Target, the Colicin D immunity protein domain-containing protein from Duganella radicis (possibly a single domain of it): MSNQKSDWRERIMRTAFDKFSYLIGLFLRQQLSAQEFSGTFINQFLDEKEPLPEPLFLLLDELFGDADSFTTDQGLLAENPGFYLDEKGLEAKTRDILRRMQMWHTRSQDAVEAMRQFEKIEGVEEQQILDWIAEGRT

Starting design, a 65-residue minibinder: QLSEELQEELEDMLEAFLETVEEYKDLLNSPKVSSEAAREAVIEAMGSAGRQFVTKVVKKIRRNQ

Backbone model:
Amino acid sequence: MSNQKSDWRERIMRTAFDKFSYLIGLFLRQQLSAQEFSGTFINQFLDEKEPLPEPLFLLLDELFGDADSFTTDQGLLAENPGFYLDEKGLEAKTRDILRRMQMWHTRSQDAVEAMRQFEKIEGVEEQQILDWIAEGRT
Amino acid sequence: QLSEELQEELEDMLEAFLETVEEYKDLLNSPKVSSEAAREAVIEAMGSAGRQFVTKVVKKIRRNQ
């Protein structure tokens, strides 16, 4: 057994959060149109092969529904108020999701840092690490 | 009615999920995962991975209809 097993947990959290935050940021900084963002996000979410931490998955799944509801078709928007999203609606939903992702990420980083300080002082069994990773599931 | 491309994508998703299941099974057999709480956390993570897999399969199929 190598020490590489403990690295996968931190890498999964950092890589997934960073990847989706980057894409969201491009849209919110107007470097992607809503059309480009919605399509790219949907594909990136569905193509992710690694399981995500469940709180992050649920946030991105909610954004999937918002991206899937985005349309430029003025007829759909006019005939179905409140069902489809225009660009401003998608932007507002996306900004809210990013805020909630950042809040979750901060709590998760605090838990990882606590485990690292504990490991510096005392040995920490993998069981304890798994318990800390699960703390934000509610 | 599934296209050949969709079938290949679904098979790739299934293969990745089965690899994930094997990783969690190996973790459950690790001597470091010995308490009931640690075993329950791994089982819950497997359940979460399974729910994510099903959710994405359903969404991918729907988008190709």

The site combined hydrophobic residues (target I42, F45, L46, P51, F57 and F64) with acidic ones (target D47, E50, E54, D61 and D68). The starting binder met it mainly through helix 2, from S48 to R63, while helix 1 lay beside the target loop at K49 to P51.

All structures here were computed, and every statement about binding came from a prediction of the interface, not from a measurement. Each step edited the parent sequence, meaning the best design up to that point.

## Step 1: Q52Y

After Q52Y, the binder was predicted to bind much more loosely. In the middle of helix 2, Q52 had rested against target P51 and F57 and hydrogen-bonded to the backbone of target L52. The variant could not be placed reliably on the target. A rigid aromatic ring was probably too bulky there and unable to reproduce the amide's bond.

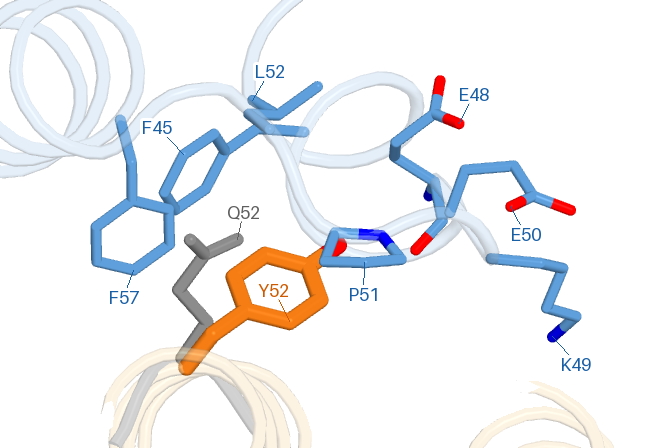
Q52Y overlaid on the earlier pose near target P51, L52 and F57, with the old side chain gray, the new one orange and target residues blue. Each close-up shows one of several predicted models, with close polar atoms joined by dashes; only those that persist from model to model count as bonds in the text.

## Step 2: K32E

For the K32E variant, predicted binding persisted essentially unchanged, and the edit was not kept. K32, in a binder loop, had only grazed target E126, and the glutamate only grazed target Q4. With so little contact, the charge reversal apparently had little to act on.

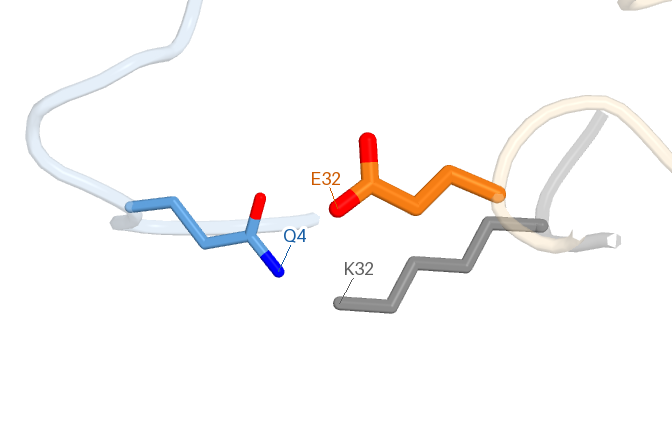
K32E near target Q4, with the old binder overlaid on the new pose.

## Step 3: S34D/R51P

In silico, S34D/R51P lowered affinity for the target. Binder loop position 34 made no lasting contact in either form, whereas R51 in helix 2 gave up a salt bridge to target E54. The pose shifted: binder S48 lost target E54 and binder T20 lost target P51, although binder Y24 reached target E50 and P51. The missing charge and proline's tendency to break helices were plausible causes, but neither edit was tested alone.

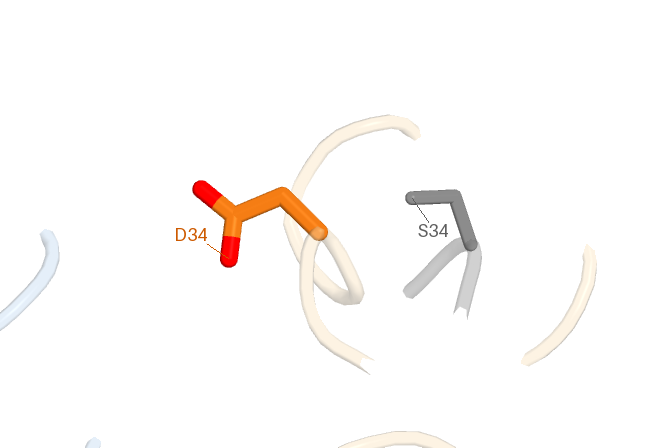
S34D with the old binder overlaid on the new pose and no target residue close enough to draw.

## Step 4: K59S

After K59S, the binder was expected to bind more loosely. K59 in helix 2 had lain across target F45, L46 and F64 while forming a salt bridge with target D61. Serine retained only the F64 contact, and binder S48 also stopped packing against target E54. Lysine seemed to suit this spot by offering both a hydrocarbon stem and a positive tip.

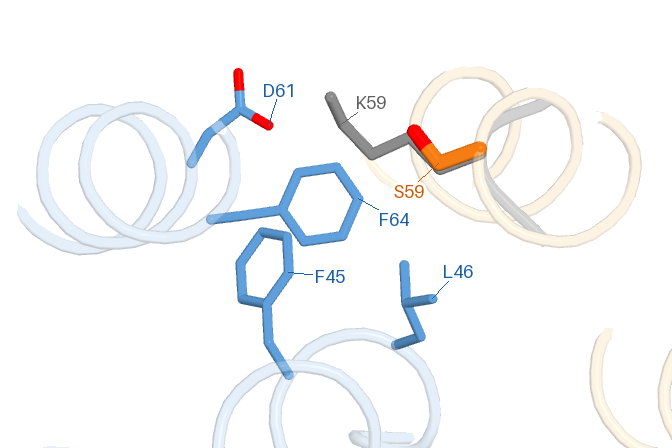
K59S with target F45, L46, D61 and F64.

## Step 5: L27T

For the L27T variant, modelled binding stayed about the same, so the parent sequence was retained. The pose shifted, but neither side chain at this helix 1 position held a steady contact with the target.

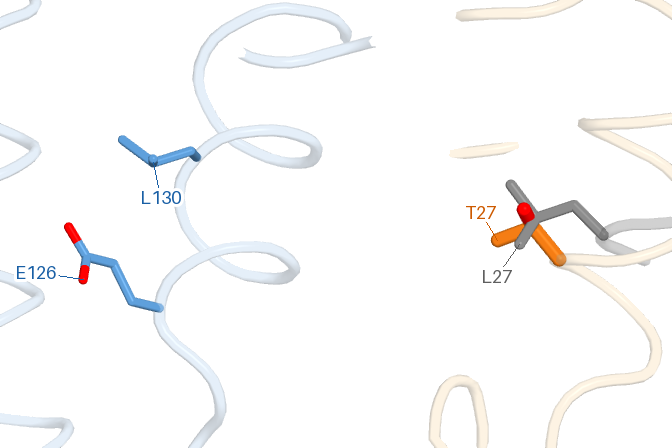
L27T with target E126 and L130.

## Step 6: S48Q/Q52L

In silico, S48Q/Q52L sharply lowered affinity. In helix 2, S48 had hydrogen-bonded to target E54, and Q52 to the backbone of target L52. No dependable pose emerged for the variant. Leucine cannot make a side-chain hydrogen bond, and glutamine may have crowded the space at position 48, so either edit could have contributed.

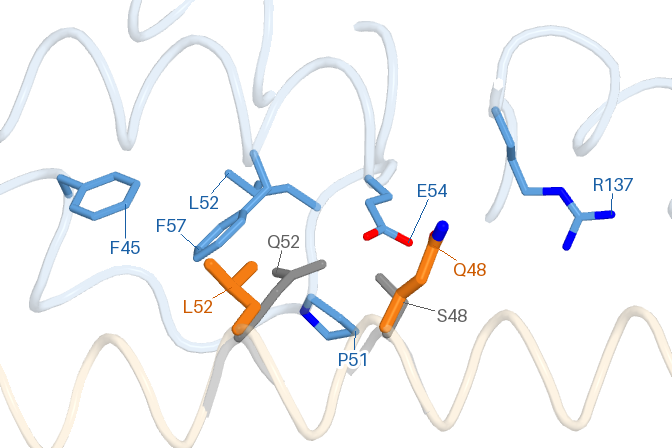
S48Q/Q52L overlaid on the earlier pose near target P51, L52, E54 and F57.

## Step 7: E4K/E19A

After E4K/E19A, the binder was predicted to bind as before, and the pair was not carried forward. Both helix 1 positions lacked steady target contacts before and after. Making the binder more positive away from the interface appeared to bring no benefit, despite the acidic site.

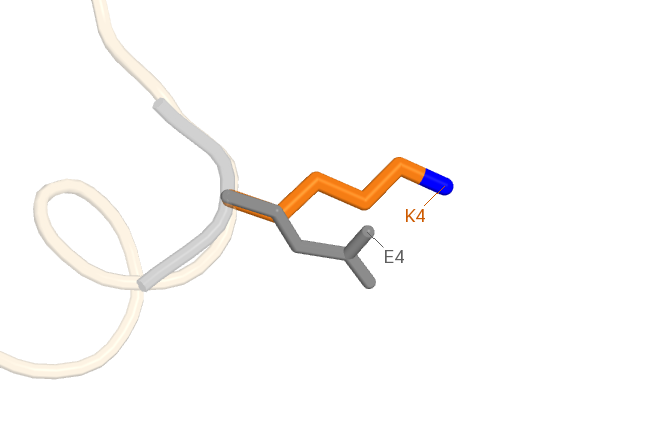
E4K, with no target residue close enough to draw.

## Step 8: A37G/R51I

For the A37G/R51I variant, predicted binding deteriorated greatly, and no reliable pose was found. Both edits lay in helix 2, where A37 had no steady partner and R51 had paired with target E54. Isoleucine could not supply that salt bridge, and glycine may have loosened the helix. As in step 3, the loss of R51 came with a second edit, leaving its own share uncertain.

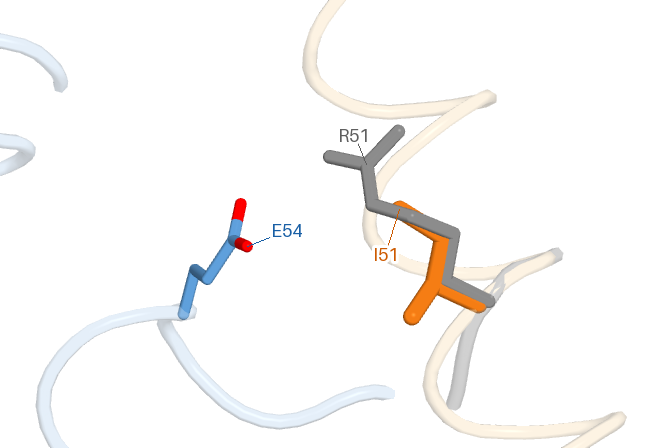
R51I overlaid on the earlier pose near target E54.

## Step 9: F53Y

In silico, F53Y raised affinity for the target, and the variant became the parent sequence. The edit added a hydroxyl to an aromatic ring in helix 2. Neither residue touched the target consistently, so the contacts did not explain the gain. An effect on how the binder's own helices sat together was one possibility.

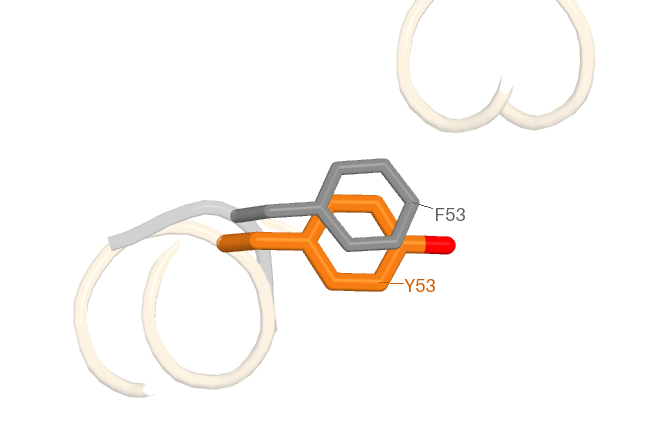
F53Y, with no target residue near enough to show.

## Step 10: M13E/K32Q

After M13E/K32Q, the binder was expected to bind more loosely than the new parent sequence. M13 in helix 1 had brushed target L46 and K49; the glutamate formed a salt bridge with K49 but also sat near the negative target D47. In the binder loop, Q32 lost the lysine's faint contacts with target E125 and I129.

Elsewhere, binder K60 gained packing and a backbone hydrogen bond with target L46, and binder E23 no longer sat close to target E50. Repulsion from target D47, or the loss of methionine's hydrophobic bulk, may have outweighed those gains, though the two edits were not separated.

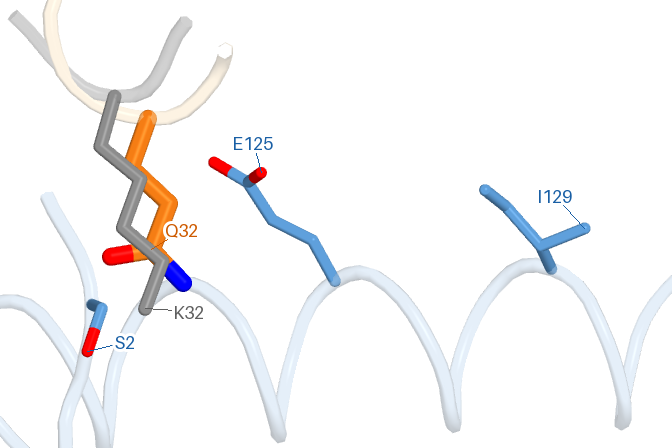
K32Q with target S2, E125 and I129.

## Step 11: T20Y

For the T20Y variant, computed binding remained about level, and the parent sequence stayed as it was. T20 in helix 1 had touched target P51, and the larger tyrosine covered target E50 as well. Binder M13 settled against target K49, and the like-charge approach of binder E23 to target E50 disappeared. These changes looked favorable but produced no clear gain.

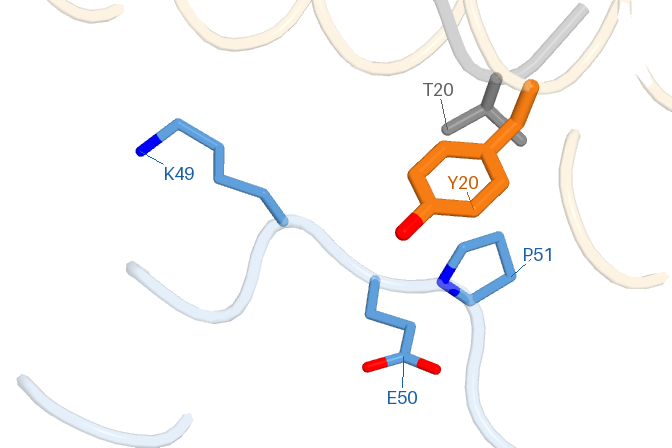
T20Y with target K49, E50 and P51.

## Step 12: T20Y/G47E

In silico, T20Y/G47E raised affinity, and both edits joined F53Y in the parent sequence. The pose shifted, and where T20 had touched only target P51, Y20 now spanned target E50, P51, I133 and R137. Binder E23 was again clear of target E50.

Binder E47, in helix 2, made no steady target contact, yet it was the only difference from step 11, so it helped when Y20 was present. Replacing a flexible glycine may have firmed up the helix and favored a pose in which the ring reached a second target surface.

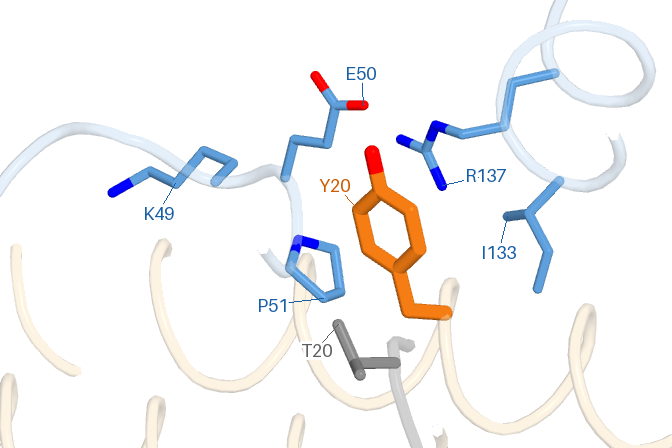
T20Y with target K49, E50, P51, I133 and R137.

## Step 13: A37N/K56E

After A37N/K56E, the binder was predicted to bind far more loosely and had no trustworthy pose. In helix 2, A37 had only skimmed target E122, but K56 had packed against target F45, L46 and F57 and hydrogen-bonded to the backbone of target E48. A shorter, negative side chain unable to donate that bond was the likelier cause, although it was not tested alone.

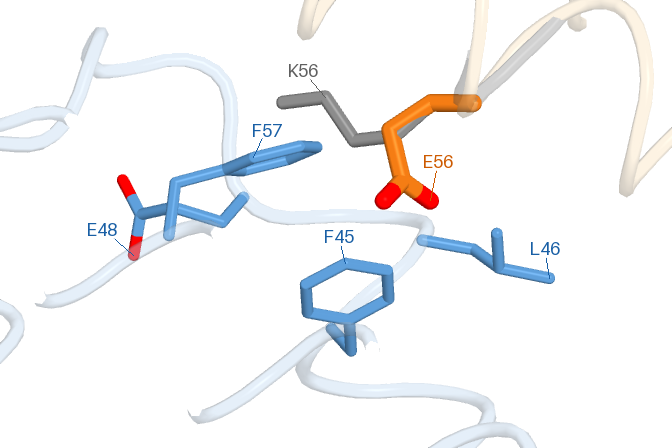
K56E overlaid on the earlier pose near target F45, L46, E48 and F57.

## Step 14: Y20D

For the Y20D variant, modelled binding deteriorated severely, leaving no reliable placement on the target. The edit removed the helix 1 ring that had covered target E50, P51, I133 and R137. Aspartate was probably too short to span them, and its charge may have repelled target E50. That would also explain why the small but neutral threonine had been tolerated.

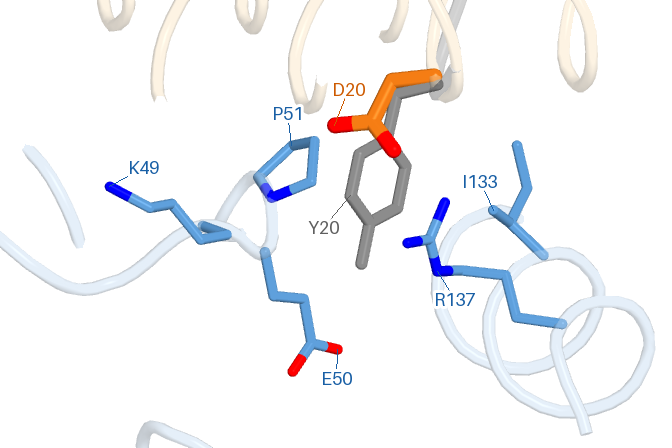
Y20D overlaid on the earlier pose near target E50, P51, I133 and R137.

## Step 15: Y20F/R51D

In silico, Y20F/R51D greatly lowered affinity, and the pose became uncertain. Phenylalanine kept the ring at binder position 20 and lost only the hydroxyl, whereas R51D put a negative charge where arginine had bridged to target E54. The charge reversal seemed the stronger suspect, in line with steps 3 and 8, but a role for the hydroxyl could not be excluded.

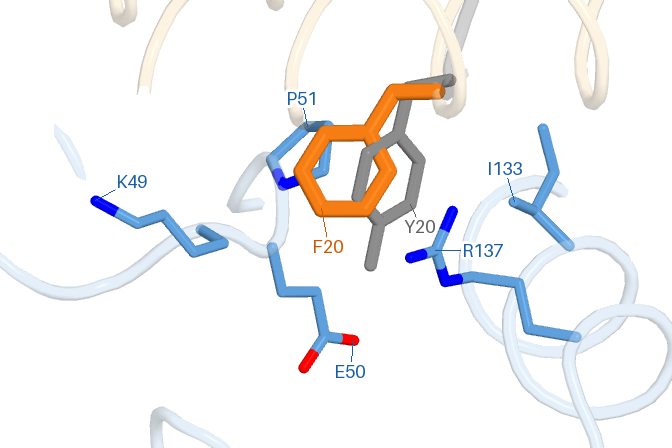
Y20F overlaid on the earlier pose near target E50, P51, I133 and R137.

## Step 16: S48Y

After S48Y, the binder was expected to bind much more loosely. The small serine in helix 2 had sat directly against target E54, and the variant yielded no convincing pose. There was probably too little room for a ring without pushing the helix off the site.

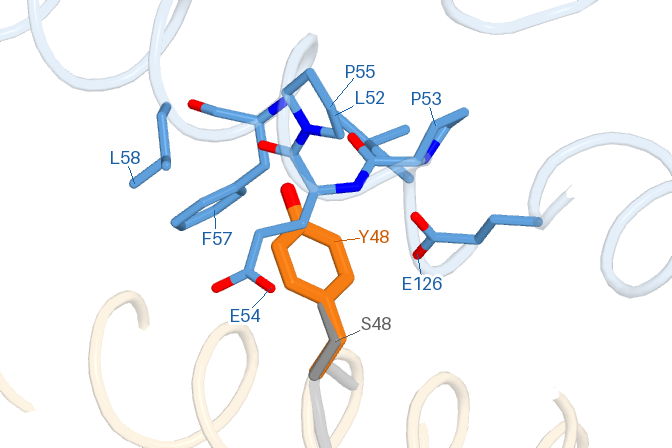
S48Y overlaid on the earlier pose near target L52, E54, F57 and E126.

## Step 17: V42A/R63K

For the V42A/R63K variant, predicted binding fell steeply, and the binder adopted a different pose. In helix 2, V42 had touched target I129, a contact that alanine lost. K63 preserved the salt bridge to target D68 but not arginine's packing against target I42 and F64. Keeping the charge was therefore not enough, and either loss of hydrophobic contact may have mattered.

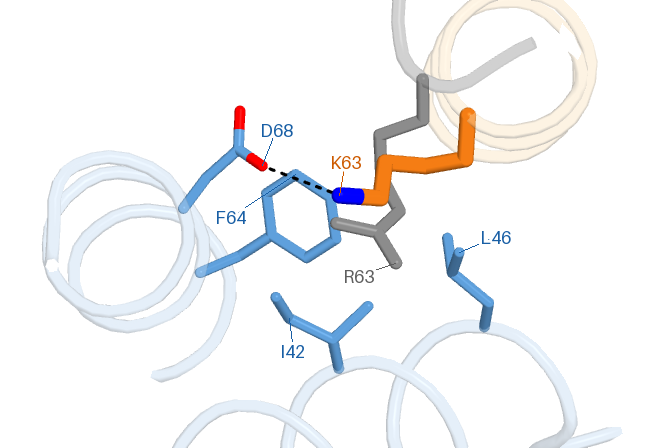
R63K with target I42, L46, F64 and D68.

## Step 18: S48T/K60R

In silico, S48T/K60R lowered affinity by a wide margin, with no dependable pose. In helix 2, S48 had rested on target E54, and K60 had formed a salt bridge with target D47. Both edits preserved the chemistry while adding bulk. Crowding by threonine's extra methyl would fit steps 6 and 16, but arginine's different shape could also have been responsible.

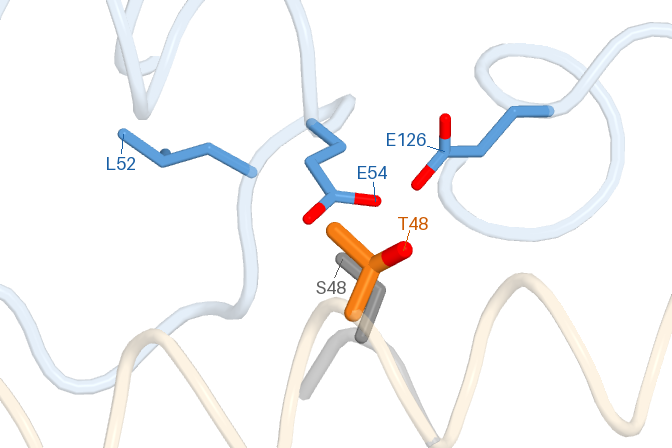
S48T overlaid on the earlier pose near target L52, E54 and E126.

## Step 19: Q52M

After Q52M, the binder was predicted to bind far more loosely. Methionine still packed against target L52 and F57 but lacked glutamine's hydrogen bond to the L52 backbone. The pose shifted, and binder S48 lost contact with target E54. Because a side chain of similar size kept the packing and still fared badly, the amide's bond appeared to be what mattered, consistent with the tyrosine and leucine variants.

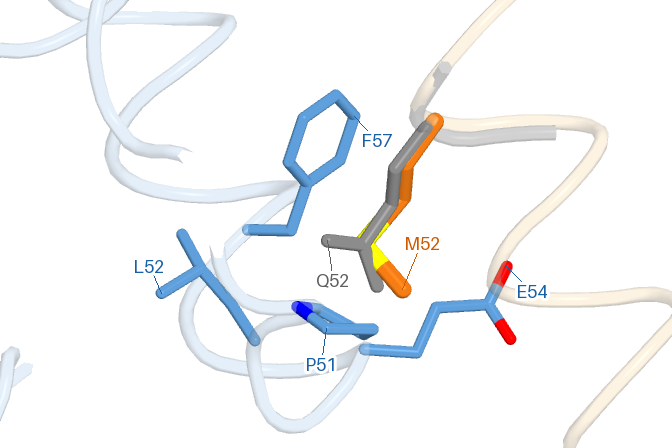
Q52M with target P51, L52, E54 and F57.

## The final design

The best design came from step 12. It carried T20Y/G47E/F53Y and was predicted to bind far better than the start.

Final sequence: QLSEELQEELEDMLEAFLEYVEEYKDLLNSPKVSSEAAREAVIEAMESAGRQYVTKVVKKIRRNQ

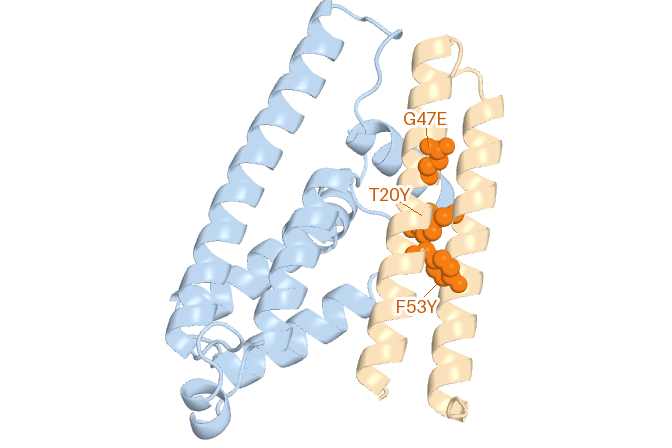
The whole final complex, with the target pale blue, the binder pale orange and the side chains of T20Y/G47E/F53Y as orange spheres.

## What the target wanted from a binder

The predictions favored a helix 2 face whose long side chains combined packing with a polar bond. Binder Q52 and K56 lay against target F57 and hydrogen-bonded to the backbone of the target loop. Binder K59 and R63 covered target F64 while pairing with target D61 and D68, and binder R51 and K60 added salt bridges to target E54 and D47. Single edits supported glutamine at 52, lysine at 59 and a small residue at 48. The case for R51, K56, K60 and R63 rested on contacts and paired edits.

The favored pose also engaged target I129, W132, I133 and R137, through binder Y20, E23, Y24, L27, K32, V42 and A45. Tyrosine at 20 linked that surface to target E50 and P51, but brought a predicted gain only alongside E47. Binder E47 and Y53 both helped without steady target contacts, possibly by supporting the binder's own structure.

The predictions argued against bulk at binder position 48, loss of the amide at 52 and a short side chain at 59. They also disfavored aspartate at 20 and, on the evidence of paired edits, acidic residues at 51 or 56 facing this already acidic site.